Mutations in a nanobody designed against a Candidatus Uhrbacteria protein

The target was the polymerase nucleotidyl transferase domain-containing protein from Candidatus Uhrbacteria.

Target sequence: MTRALLEQVRNLQIPLGSYVLFGSAPMGVRGMREIKGVDIVVIPEVFEDFKKKPDWVFEIKPNGSECLRQGSLEMFHGWWPGEWDVAKLIAEADLLEGLPFVRLEEVKRWKQMRNSDKDKVDLQLIASYQGL

Starting nanobody, numbered sequentially: QVQLVETGGGLVQAGGSLRLSCAASGNTFGIIMMGWYRQAPGKQRELVAAIFIGGLAAYADSVQGRFTISRDNAKNAVYLQMNSLTPEDTAVYFCNAGTGPRNPDSVADFYWGQGTQVTVSS

The predicted pose of the binder on its target:
Amino acid sequence: MTRALLEQVRNLQIPLGSYVLFGSAPMGVRGMREIKGVDIVVIPEVFEDFKKKPDWVFEIKPNGSECLRQGSLEMFHGWWPGEWDVAKLIAEADLLEGLPFVRLEEVKRWKQMRNSDKDKVDLQLIASYQGL
Amino acid sequence: QVQLVETGGGLVQAGGSLRLSCAASGNTFGIIMMGWYRQAPGKQRELVAAIFIGGLAAYADSVQGRFTISRDNAKNAVYLQMNSLTPEDTAVYFCNAGTGPRNPDSVADFYWGQGTQVTVSS
Repeated sequence: MTRALLEQVRNLQIPLGSYVLFGSAPMGVRGMREIKGVDIVVIPEVFEDFKKKPDWVFEIKPNGSECLRQGSLEMFHGWWPGEWDVAKLIAEADLLEGLPFVRLEEVKRWKQMRNSDKDKVDLQLIASYQGL
Repeated sequence: QVQLVETGGGLVQAGGSLRLSCAASGNTFGIIMMGWYRQAPGKQRELVAAIFIGGLAAYADSVQGRFTISRDNAKNAVYLQMNSLTPEDTAVYFCNAGTGPRNPDSVADFYWGQGTQVTVSS
């Protein structure tokens, strides 16, 4: 599942420097748990290019976020909750397997702000992974 | 390739205990995490507990304080001690293992057991 999803992202051929993988993908690539989808955060230009593609469906999430979806891939030009500088997330990304991932410290901060039941388990997984 | 085999499932009365075991075999060198998921009929598979090679563990809120995950590194095995069971714990329990990338050019791999049924009667 995780490997196949990351290969789907690689096959999109989005230029490095214009996107970063957020959500749970930074955990999945490191073996903390399997993931069921990939959240792709992109610069506005990439979002508008993909919005024109017939196999990407434009949606507005319940929280008001603009999203493009293709199967298990979702694309955003921002992130929630909190304030997120997309350019900074991209610039500071960890490059793993030729793909850019949001740093674990930022994933942790995001999950602390959202603080769902699943986020609480994920925070335990991240802490355990980091060798505590 | 890693193979995972679960044992220890069965029928137990509410308030009772069970101990699940999972043995890993094959190319186990890269395993960094082993854990247990469960799936009740009509529900999505959910994480119950995980333990990392460093000995630290994570638990779902619903099982915290009742379940204990442990690891025997010499045997490449993990165990789930389940106490104070309720009918809501009834599910198929799956062993899971995650590997870290063996080198920077590879993605983590995940392996699943076939599952063992746990049924808690009232």

All structures and all changes in binding described here came from computation, not from measurement.

The first candidate, F52W, ranked far lower than the starting design, which served as the template. F52, in CDR2, had rested against target M32 and against L125, S128 and Y129 of the target's C-terminal helix. With tryptophan, the complex could not be modelled with confidence, suggesting that this largely hydrophobic site could not accommodate the larger ring system.

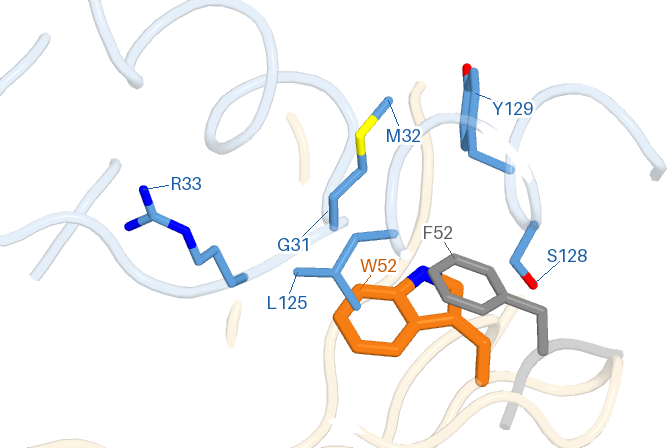
F52W near target M32, L125, S128 and Y129, with the old side chain in gray, the new one in orange and target residues in blue. Each close-up shows one of several predicted models, with close polar atoms joined by dashes; the description keeps to bonds found in a majority of the models.

S106R, in CDR3, was predicted to leave binding essentially unchanged. The serine had only grazed target E97, whereas the arginine lay against it and formed a salt bridge. The cost of desolvating the charges and ordering a long side chain may have offset that gain. S106 was retained.

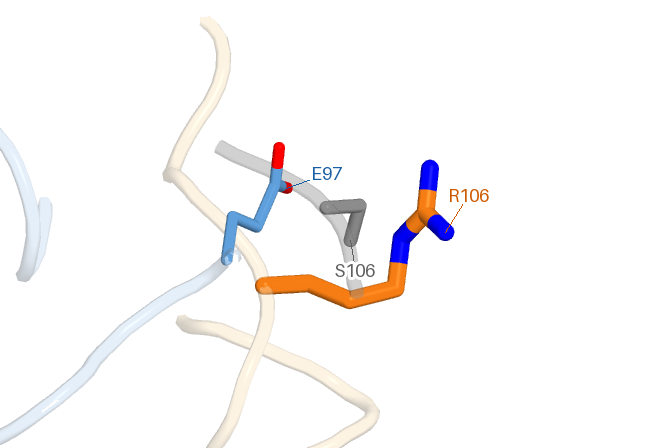
S106R beside target E97.

The CDR3 mutation F110T was predicted to impair binding severely. F110 had lain against target T2, G28, G31, R33 and E34, and the threonine variant had no reliable placement on the target. Glycines leave backbone exposed for a flat ring to cover, which a short, polar side chain probably could not do.

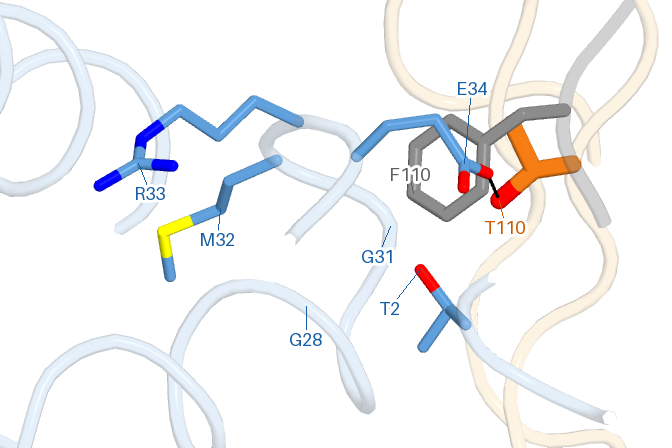
F110T among target T2, G28, G31, R33 and E34.

With A57L, the candidate ranked much lower. This CDR2 alanine had made only marginal contact with target Q124 and S128, yet leucine left the binding mode uncertain. The extra bulk may have crowded the helix or distorted CDR2.

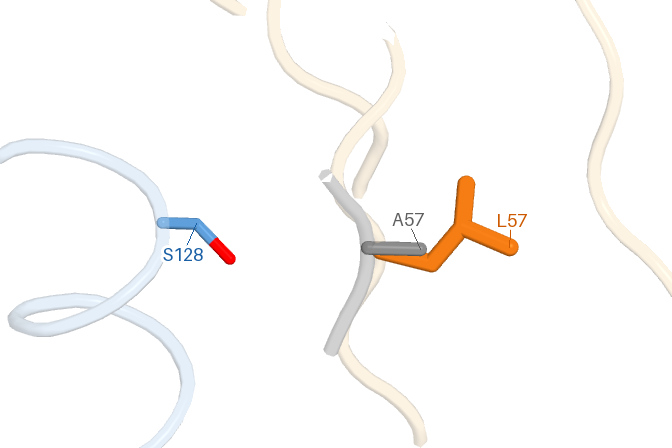
A57L beside target S128.

F110V also ranked far below the template, and no dependable complex emerged. Valine is hydrophobic but about as short as threonine, so nonpolar character alone appeared insufficient to replace the ring's contacts around target G28 and G31.

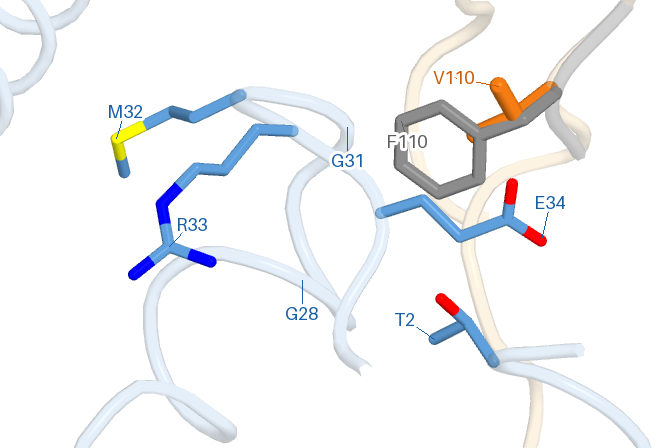
F110V laid onto the earlier design's pose, near target T2, G28, G31, R33 and E34.

L56K, in CDR2, was predicted to improve binding and became the new template. Lysine leaned on target S128 just as leucine had, so the contacts at this position did not explain the gain. One possibility is that its methylene chain preserved the packing while its charged tip suited the solvent better.

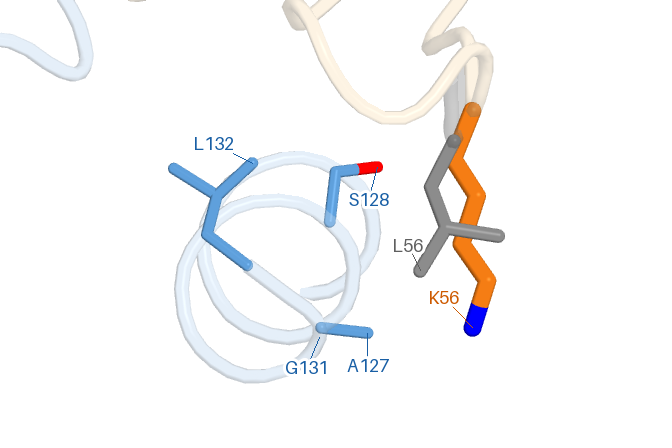
L56K near target A127, S128, G131 and L132.

Introducing T99D into this template lowered the ranking sharply. T99, in CDR3, had only brushed target R30 and G31, and the aspartate variant could not be positioned reliably. Those slight contacts offered little explanation, although a charge in a sheltered spot may have upset the loop, despite the nearby arginine.

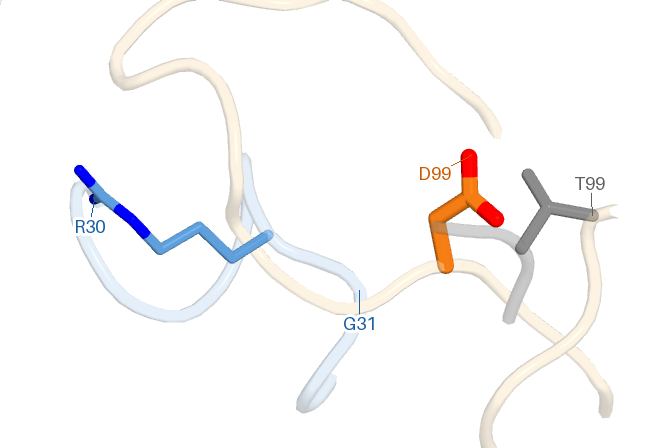
T99D laid onto the earlier design's pose, beside target R30 and G31.

F110V, now combined with the template's K56, was again predicted to weaken binding greatly. The phenylalanine had still occupied its site between target T2 and the stretch from G28 to E34, and without it the model was once more inconclusive. The gain in CDR2 evidently did not compensate.

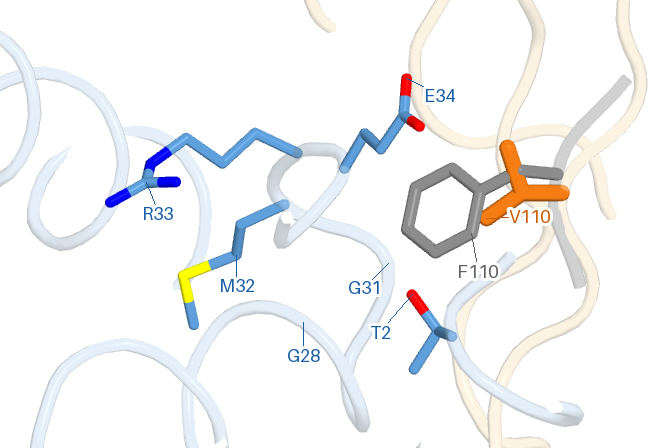
F110V among target T2, G28, G31, R33 and E34.

The double mutation A50L and F110K ranked far lower and yielded no trustworthy arrangement of the two proteins. A50, in CDR2, had been at the limit of contact with target L125, while lysine removed the aromatic ring from position 110. The earlier F110 variants suggested that this loss could have sufficed, but the effect of A50L could not be separated.

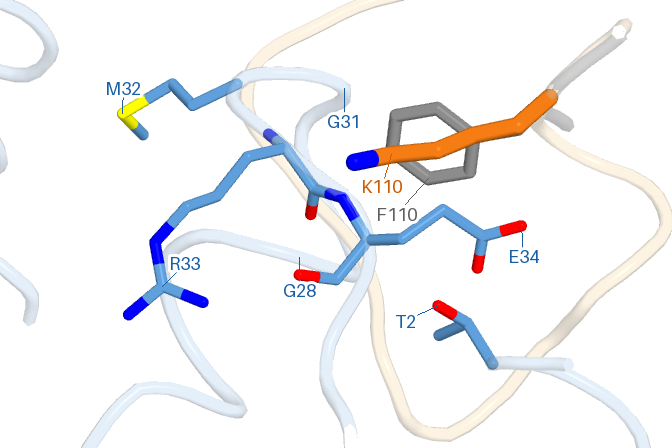
F110K laid onto the earlier design's pose, near target T2, G28, G31, R33 and E34.

A large impairment of binding was predicted for A108V, in CDR3. The alanine had formed a backbone-to-backbone hydrogen bond with target V29 and nestled against R30. Valine merely touched V29, and the nanobody shifted on the target. Binder I32 lost contact with target L132, and hydrogen bonds from binder R45 to target K36 and from binder D105 to target E97 disappeared. The branched side chain probably prevented the close approach that backbone pairing requires.

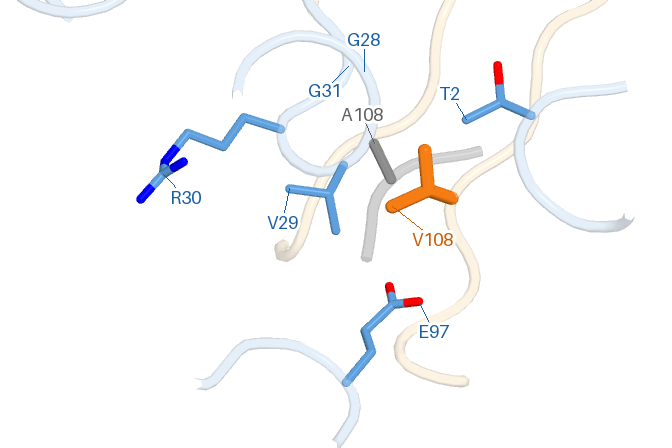
A108V near target G28, V29, R30, G31 and E97.

F52H ranked lower than the template. Phenylalanine had reached target M32, L125, S128, Y129 and, in this template, L132, but histidine kept only S128. Binder I32, in CDR1, also lost its contacts with target G31, Y129 and L132. Taken with F52W, this suggested that the site needed both the size and the nonpolar surface of a phenyl ring.

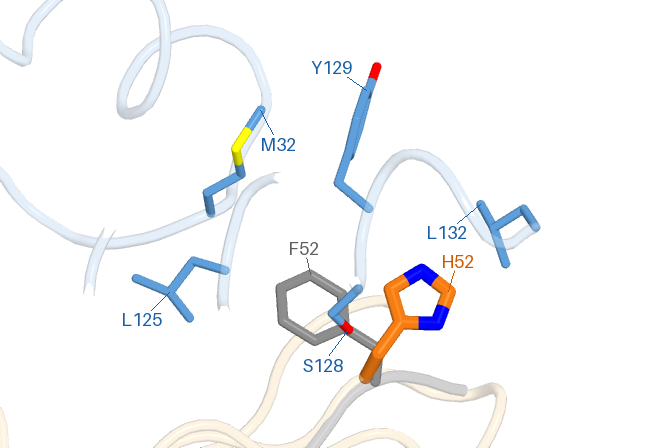
F52H near target M32, L125, S128, Y129 and L132.

The CDR2 mutation G54N was predicted to improve binding. Glycine had scarcely reached target L132, whereas asparagine settled against it and hydrogen-bonded to the backbone of target S128 and G131. Carbonyl groups at the end of a helix lack their usual partners, so the amide plausibly acted as a cap. The template now carried G54N and L56K.

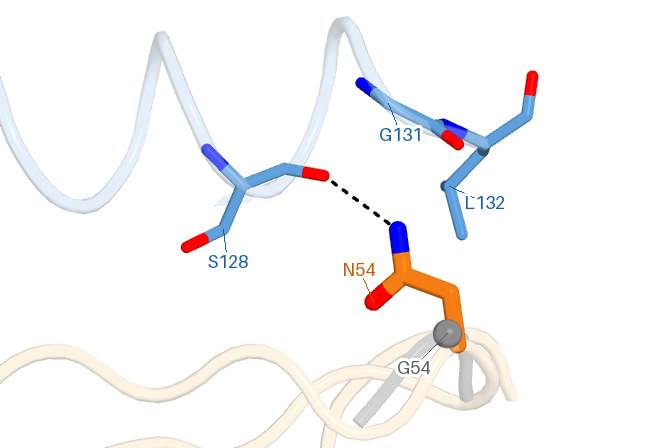
G54N beside target S128, G131 and L132.

D109N, in CDR3, ranked about level with the template and was not adopted. The aspartate had contacted target R3 and formed a salt bridge with it, while the neutral asparagine only skimmed that residue. As with S106R, an ion pair seemed to contribute little overall.

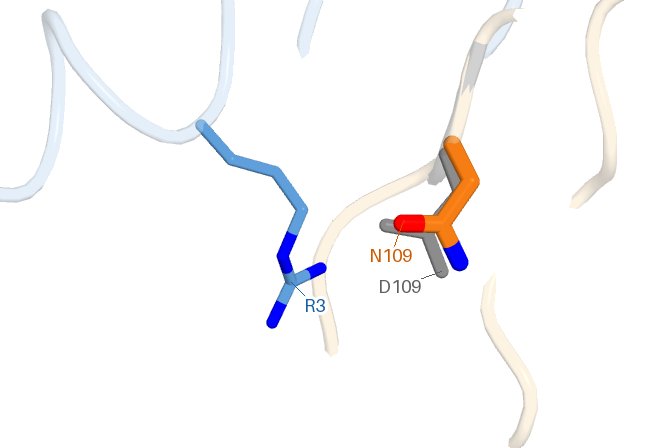
D109N beside target R3.

For A108L, the ranking fell steeply. Like valine, leucine touched target V29 but gave up the alanine's backbone hydrogen bond to it and the contact with R30. Binder I32 separated from target L132, and the framework residues Y37 and R45 lost their hydrogen bonds to target E34 and K36. Both substitutions pointed to a space too tight for much more than a methyl group.

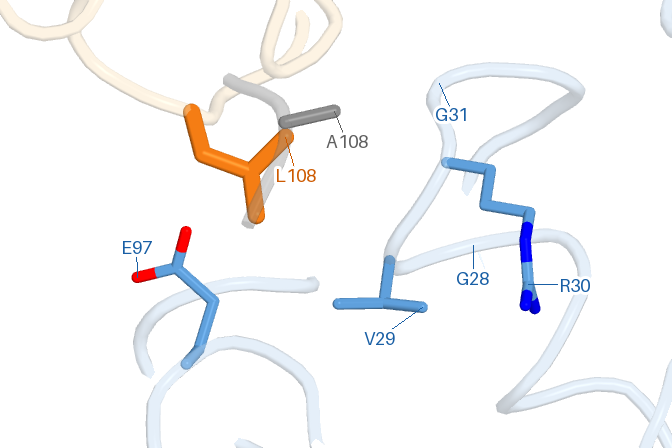
A108L near target G28, V29, R30, G31 and E97.

Y59N in CDR2 and D105G in CDR3 were together predicted to improve binding, and both were carried forward. Position 59 kept its backbone hydrogen bond to target Q124, and position 105 kept its backbone pairing with target E97, while binder L47 lost contact with target L125. These contacts did not account for the improvement. Removing a negative charge near E97 may have helped, but neither mutation was tested alone.

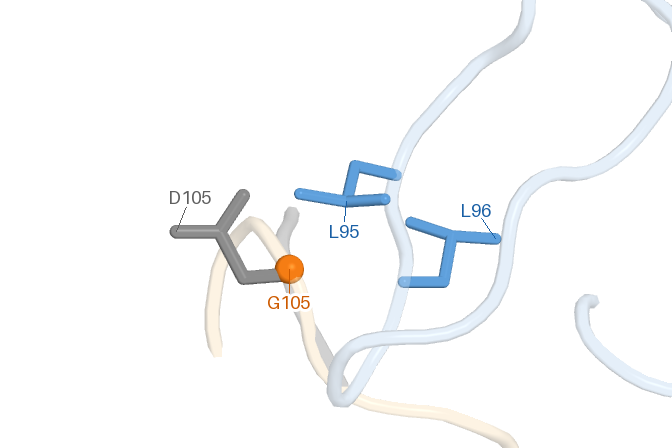
D105G near target L95 and L96.

This last candidate, carrying G54N, L56K, Y59N and D105G, was the best overall. It ranked far higher than the starting design, and its interface was modelled with confidence.

Final sequence: QVQLVETGGGLVQAGGSLRLSCAASGNTFGIIMMGWYRQAPGKQRELVAAIFINGKAANADSVQGRFTISRDNAKNAVYLQMNSLTPEDTAVYFCNAGTGPRNPGSVADFYWGQGTQVTVSS

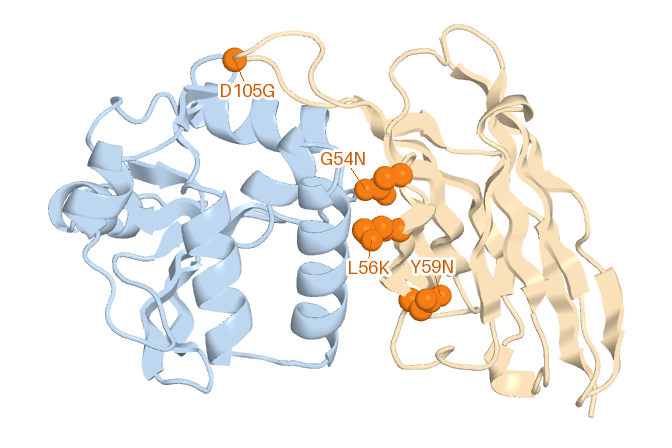
The whole final complex, with the target in pale blue, the binder in pale orange and side chains that differ from the start as orange spheres.

Overall, the predictions favored a binder with phenylalanine at two anchoring positions, with F52 on the hydrophobic surface around target M32, L125, Y129 and L132, and F110 over target G28 and G31. At the target's C-terminal helix, they favored asparagine at binder position 54 to hydrogen-bond to exposed backbone, lysine over leucine at 56, and alanine over leucine at 57. In CDR3, they favored a small side chain at 108, allowing backbone pairing with target V29, while the backbone of binder residues 105 and 107 engaged target E97. N59 and G105 were supported only as a pair.

Adding a salt bridge to target E97 or removing the one to R3 made little predicted difference. The changes to avoid, according to the predictions, were a larger or more polar ring at binder position 52, loss of the ring at 110, added bulk at 57 or 108, and aspartate at 99.